The target is a type II toxin-antitoxin system VapC family toxin from Halobacteria.

Target sequence: MFLGPKFLFAFFNPNDELHGASRALAEFARSGDLPYRQFIVNEHALDEAATRLKKRALLRYAELLFKAVDESGLFRFERVPDEAFEQGRDRFIEWDGNDASFTDFVISSHMEELGVDHIATYDRHYQLFDVVTIPHIDLG

Starting minibinder sequence: DDDEDAALRATVKEFIAAVVASSDALDVIREVIKKIKKEDNTQEMLRKMVKIVPDELEKSADSDEADEEVKEKLFALLVLADAYLNYESR

Predicted complex (target, then binder):
């Protein structure tokens, strides 16, 4: 399962109203109640979540995010390959009439390159892509 | 059809109430999901859950004494029920 930036932010922000829900999803994956074995984080998701945590005066939680990505067997850090970046850029330009960010296009292309269909996110923009969002409803 | 729908809604509301009343919400959510999975109509119950929980969140938000603990339990139930609904639909 891929992790979106908004999910990562909520997961590491104890003041976020979706913090508990984000932690619960990971707990159910860890316990085997849900079939997810790894939470994939790429450099764009990490950048956005860590930057936003710091801007909210939550720098120590950004440090915990980096530590979890480096040390937790549940988190898997993946660099964006050139092919996924270039595809995301090209699709961002070509696919008009949406509000999805450049980051959203790169993450969706990286998911395609890795053969990963599921993303944990609270961002409705991922409905643009051929992916399964968890949750698939907008909570926010 | 309408009688069956009303019965399912009532059952789902009882599950929501059990989660809200609990001191160990994740354990109760786990038990609720297990009960729903034993039913022949698992997907329909999960769809009802995903539709009804937002209404309960709105009721909680309309209170002058918004209970953050209740809201957190309802968000966790909603995210987990929706995760199961998406997984079961494959």
């Amino acid at each position: 399962m891929f992790l979106g930036p908004k999910f990562l932010f909520a997961f590491f922000n104890p003041n976020d109203e979706l913090h508990g829900a984000s932690r619960a999803l990971a707990e159910f994956a860890r316990s085997g109640d849900l079939p997810y074995r790894q939470f994939i984080v790429n450099e764009h998701a990490l950048d956005e979540a860590a930057t936003r945590l710091k801007k909210r005066a939550l720098l120590r939680y950004a440090e915990l995010l980096f530590k979890a990505v480096d040390e937790s067997g549940l988190f898997r850090f993946e660099r964006v390959p050139d092919e996924a970046f270039e595809q995301g850029r090209d699709r961002f330009i070509e696919w008009d009439g949406n509000d999805a960010s450049f980051t959203d296009f790169v993450i969706s292309s990286h998911m395609e390159e890795l053969g990963v269909d599921h993303i944990a996110t609270y961002d409705r923009h991922y409905q643009l892509f051929d992916v399964v969002t968890i949750p698939h409803i907008d909570l926010g | 059809d309408d009688d069956e729908d009303a019965a399912l809604r009532a059952t789902v509301k009882e599950f929501i109430a059990a989660v809200v009343a609990s001191s160990d919400a994740l354990d109760v959510i786990r038990e609720v999901i297990k009960k729903i999975k034993k039913e022949d109509n698992t997907q329909e119950m999960l769809r009802k859950m995903v539709k009804i929980v937002p209404d309960e969140l709105e009721k909680s938000a309309d209170s002058d004494e918004a209970d953050e603990e209740v809201k957190e339990k309802l968000f966790a139930l909603l995210v987990l029920a929706d995760a199961y609904l998406n997984y079961e639909s494959r």

All structures and binding effects described here are computed predictions, not experimental findings.

If A76D+R90M is made, binding is likely to be far poorer than for the starting design. The binder's A76 originally rests against target A21, and its R90 forms a salt bridge with target D117. The mutant has no reliable bound structure. A carboxylate in a nonpolar contact and the loss of the salt bridge are both plausible causes.

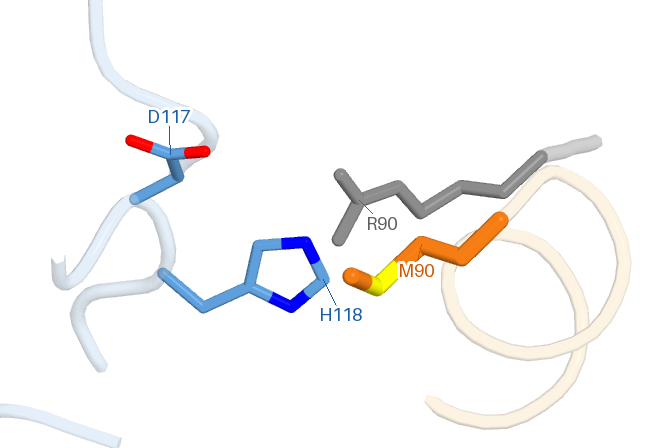
R90M near target D117 and H118, with the old side chain gray, the new one orange and target residues blue. Dashes in these pictures mark polar contacts in a single prediction; the discussion ignores those that don't recur across predictions.

Assuming the binder acquires V50M+K71Y+Y87G, the complex is predicted to be much less stable. V50 and K71 only graze target I137 and E17, respectively, while Y87 lies against target P35. The mutant cannot be placed with confidence. The larger side chains may crowd the interface, or glycine may loosen the binder's fourth helix.

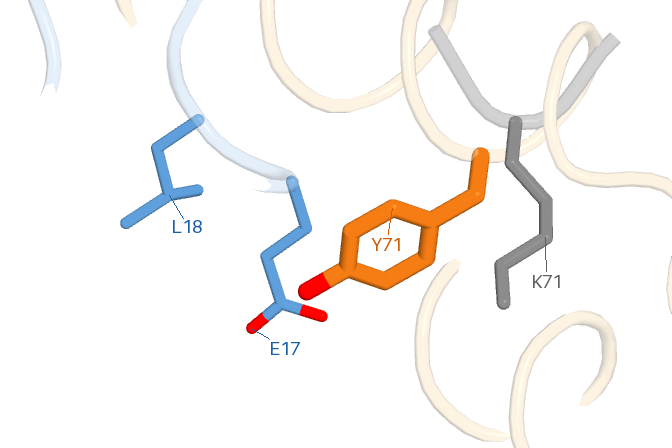
K71Y beside target E17 and L18.

The predicted effect of L78F+A83K+Y87M on binding is strongly detrimental. The original residues touch target I137, L34 and P35, respectively, and their replacements yield no dependable arrangement. A long, charged lysine facing leucine is a likely misfit, though its effect is not isolated.

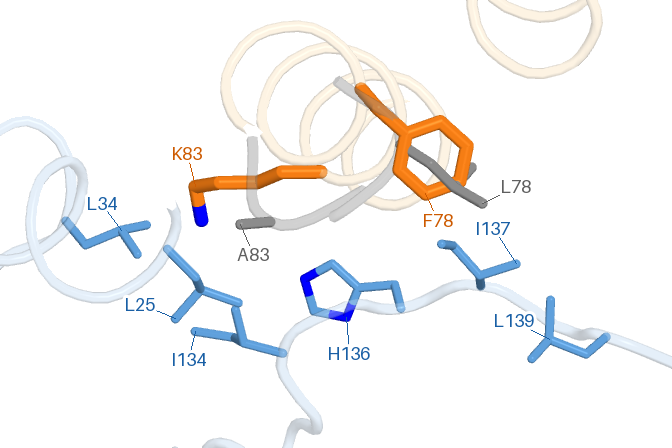
L78F+A83K among target L25, L34, I137 and L139.

In silico, the D82Q+Y84L mutant's affinity falls far below that of the running best, still the starting design. D82 hydrogen-bonds to target H136, including its backbone, while Y84 contacts target F28 and L34 and bonds to the backbone of D33. The new contacts are uncertain, but removing both a carboxylate and a hydroxyl could weaken these polar attachments.

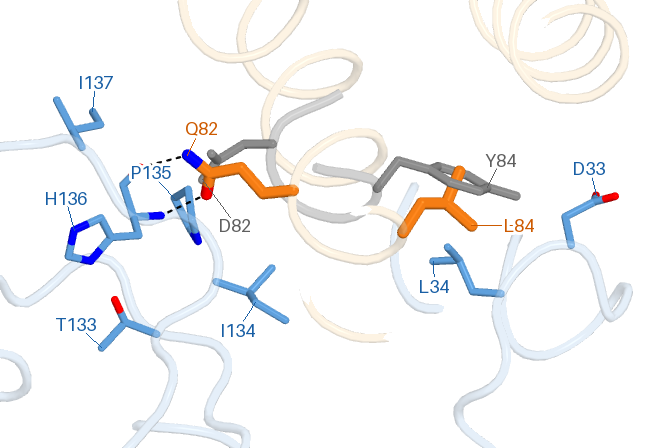
D82Q+Y84L with target D33, L34, P135 and H136.

For the F75R+A76T mutant, the interface is predicted to bind better. R75 keeps phenylalanine's contacts with target E17 and L18 and adds a salt bridge to E17, while T76 stays against target A21. Elsewhere, the backbone of binder S89 gains a hydrogen bond to target H118, and binder N86 eases off target V132 and I134. Charge pairing plausibly contributes, and both edits enter the running best.

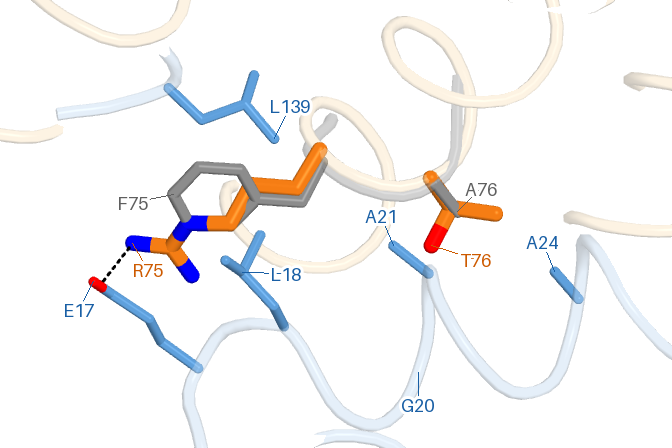
F75R+A76T facing target E17, L18 and A21.

If V12A+Y84A is made, binding is likely to be comparable. Position 12 makes no lasting target contact either way. A84 gives up tyrosine's contacts with target F28 and D33 and only brushes L34. New packing, including binder P54 on target I137, may compensate. Neither edit is kept.

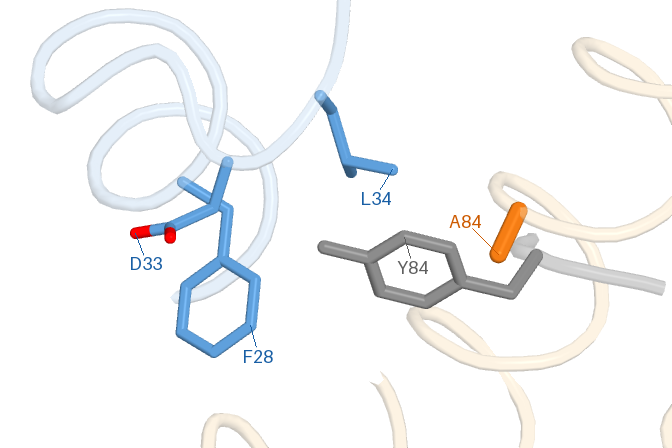
Y84A beside target F28, D33 and L34.

Assuming the binder acquires Y84R+N86S+R90N, the complex is expected to be less stable. R84 still touches target L34 and bonds to the D33 backbone, but no longer packs against F28. Positions 86 and 90 remain marginal, and binder S89 loses its bond to target H118. Since the alanine mutant tolerates similar losses, contacts alone do not explain the decline.

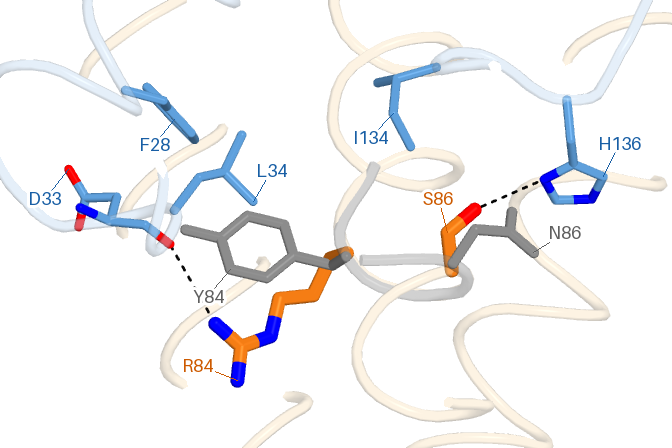
Y84R+N86S with target F28, D33, L34, I134 and H136.

The modelled effect of Y87R+R90N on binding is neutral. R87 retains target P35 but loses Y36, and N90 drops a faint contact with target D117. Binder E88 now leans on target Y36 and H118, perhaps offsetting these losses. The running best is unchanged.

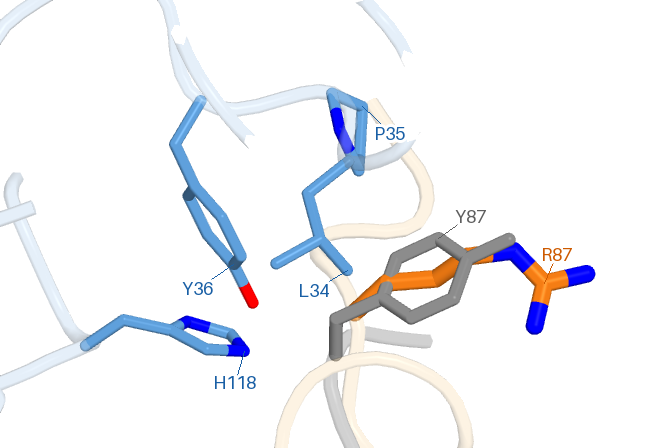
Y87R near target P35, Y36 and H118.

In silico, the I29N+R30K+Y84D mutant's affinity declines sharply relative to the running best. All three original residues touch target F28, and R30 forms a salt bridge with target D33. No trustworthy complex emerges. Polar replacements probably cover the phenylalanine poorly, and D84 may repel target D33.

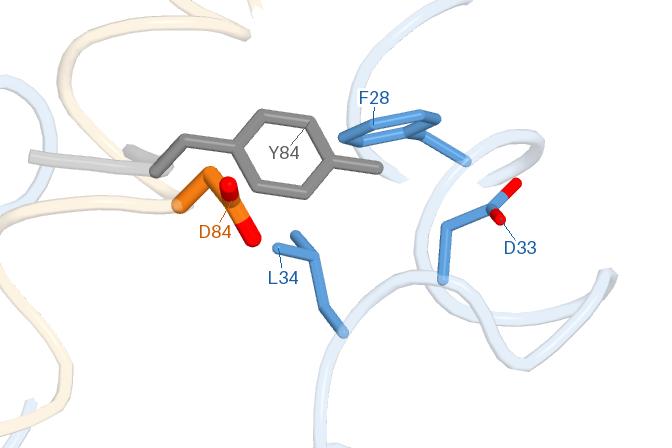
Y84D next to target F28, D33 and L34.

For the L26M+R75T+D82E mutant, the interface is predicted to bind far worse. M26 adds target F28 to its contact with A24, and E82 preserves the bond to the target H136 backbone. However, T75 forfeits the salt bridge to target E17, and binder Y84 detaches from target F28 and D33. Binder K71 picks up target E17, but binder E68 also approaches that acid, so repulsion may contribute.

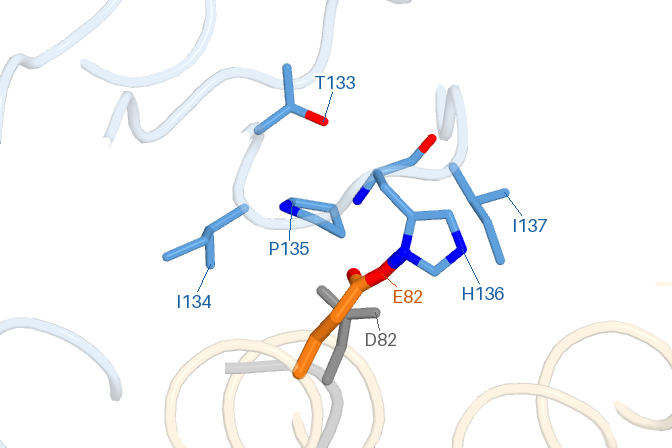
D82E alongside target P135, H136 and I137.

If D82W+A83E is made, binding is likely to be much poorer. The mutant's placement is unresolved. Tryptophan cannot accept the hydrogen bond that D82 takes from the target H136 backbone, and glutamate brings charge to where A83 meets target L34. Either could be disruptive.

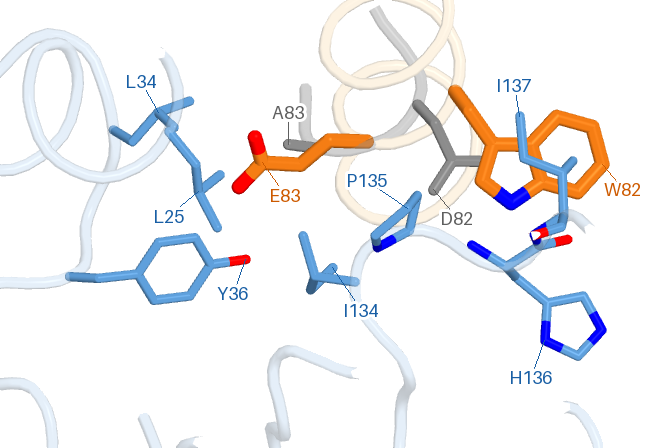
D82W+A83E among target L25, L34, P135 and H136.

Assuming the binder acquires E72R+V79A, the complex is predicted to be less stable. R72 loses glutamate's contact with target G20, while A79 touches target L139 in place of A21. Binder R75 leaves target L18 and bonds to the G140 backbone. Thinner packing against the target helix bearing G20 and A21 may be the cost.

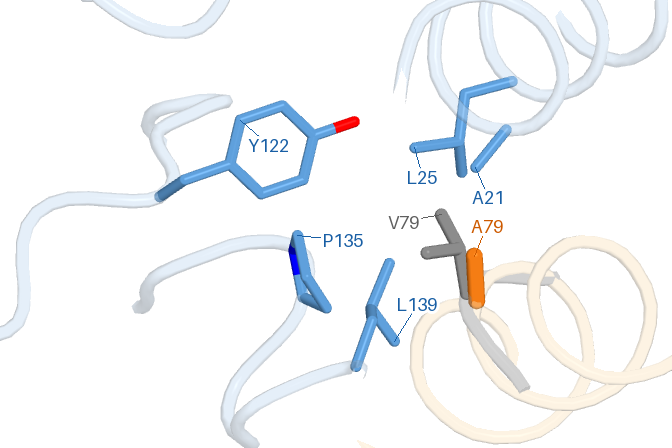
V79A amid target A21, L25, Y122, P135 and L139.

The computed effect of T76I+V79M on binding is favorable. I76 trades target A21 for G20 and A24. Where valine meets only target A21, M79 also reaches L25, Y122, P135 and L139, suggesting that a long, flexible, nonpolar chain fills this pocket better. Binder R75 and L80 shed some packing. Both edits join the running best, their separate contributions unknown.

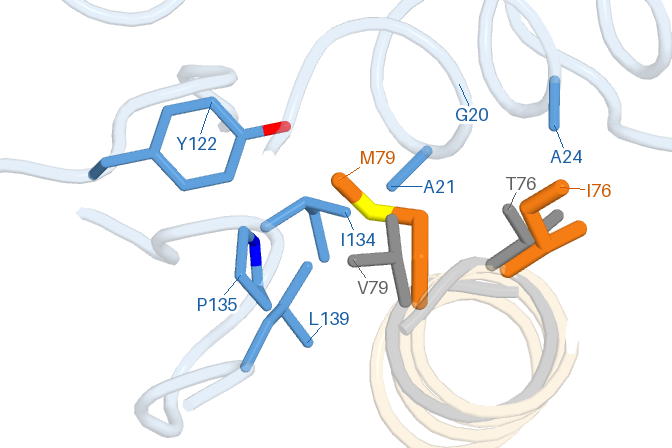
T76I+V79M with target G20, A21, A24, Y122, P135 and L139.

In silico, the L57K+R90P mutant's affinity drops far below the running best. Beforehand, L57 skims target L139, and R90 lies against target D117, D130 and V132, with a salt bridge to D130. Neither replacement holds a contact, and the binder shifts on the target. Lost charge pairing, proline's restricted backbone or lysine in a nonpolar position could each be responsible.

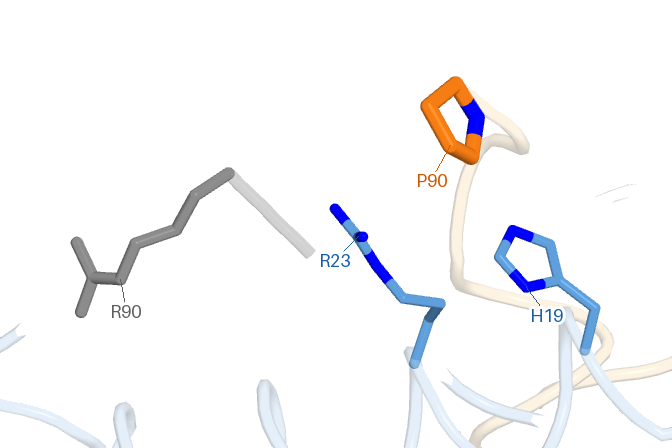
R90P with target H19 and R23, the old binder superimposed on the new pose.

For the E56R+L78G+Y87A mutant, the interface is predicted to bind better. Position 56 stays clear of the target, G78 largely releases target I137 and L139, and A87 keeps tyrosine's partners, target P35 and Y36. Binder P54 and L57 now settle on target I137 and L139, respectively. Removing bulk may let the third helix approach, though no edit is tested alone. All three are carried forward.

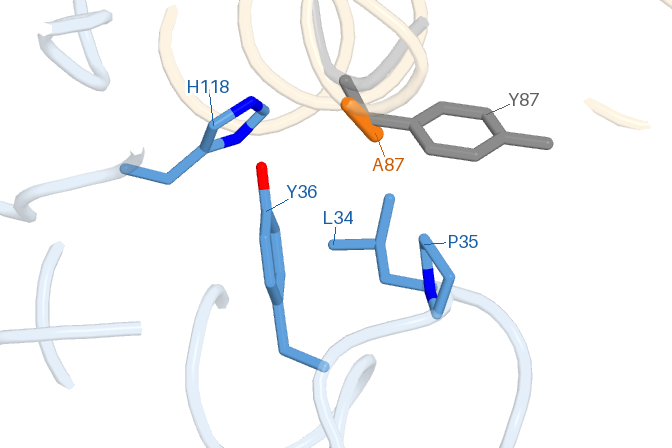
Y87A beside target L34, P35 and Y36.

If A6R+V50L+N86A is made, binding is likely to be comparable. Position 6 remains out of contact, L50 meets target I137 as valine does, and A86 firms up a light contact with target I134. Gains along the second helix may balance losses such as binder S89's bond to target H118. These edits are not retained.

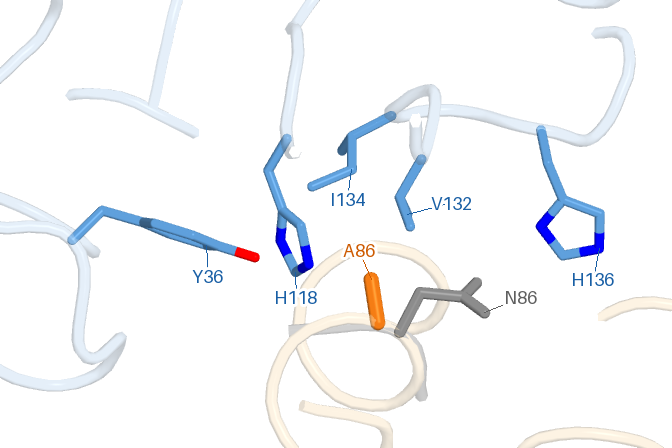
N86A near target H118, V132, I134 and H136.

The overall best design carries E56R+F75R+T76I+L78G+V79M+Y87A, with position 76 passing from alanine through threonine, and is predicted to bind far better than the start.

Final sequence: DDDEDAALRATVKEFIAAVVASSDALDVIREVIKKIKKEDNTQEMLRKMVKIVPDRLEKSADSDEADEEVKEKLRILGMLADAYLNAESR

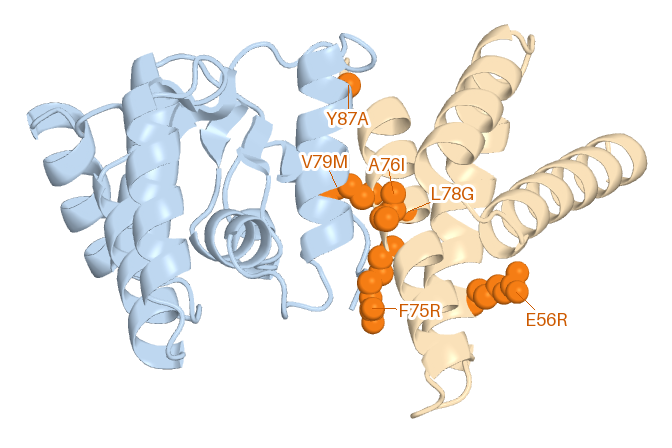
The final complex, with the target pale blue, the binder pale orange and side chains that differ from the start as orange spheres.

The predictions favor an interface carried by the binder's fourth helix, with a nonpolar center: I76 against target G20, M79 in the pocket between target A21, L25, Y122, P135 and L139, L80 against target A24 and F28, and a small A83 against target L34. Around it they favor arginines at 30, 75 and 90, paired with target D33, E17 and D130, and aspartate at 82 bonding to the backbone of target H136 and I137. Small residues suffice at 78 and 87, with binder V50, P54 and L57 covering target I137 and L139. Tyrosine at 84 fits, but appears dispensable.

Because every mutant combines edits, the warnings are tentative. The predictions disfavor acids at 76 and 84, long charged residues at 83, replacing D82, shrinking 79, and giving up arginine for threonine at 75 or for proline at 90.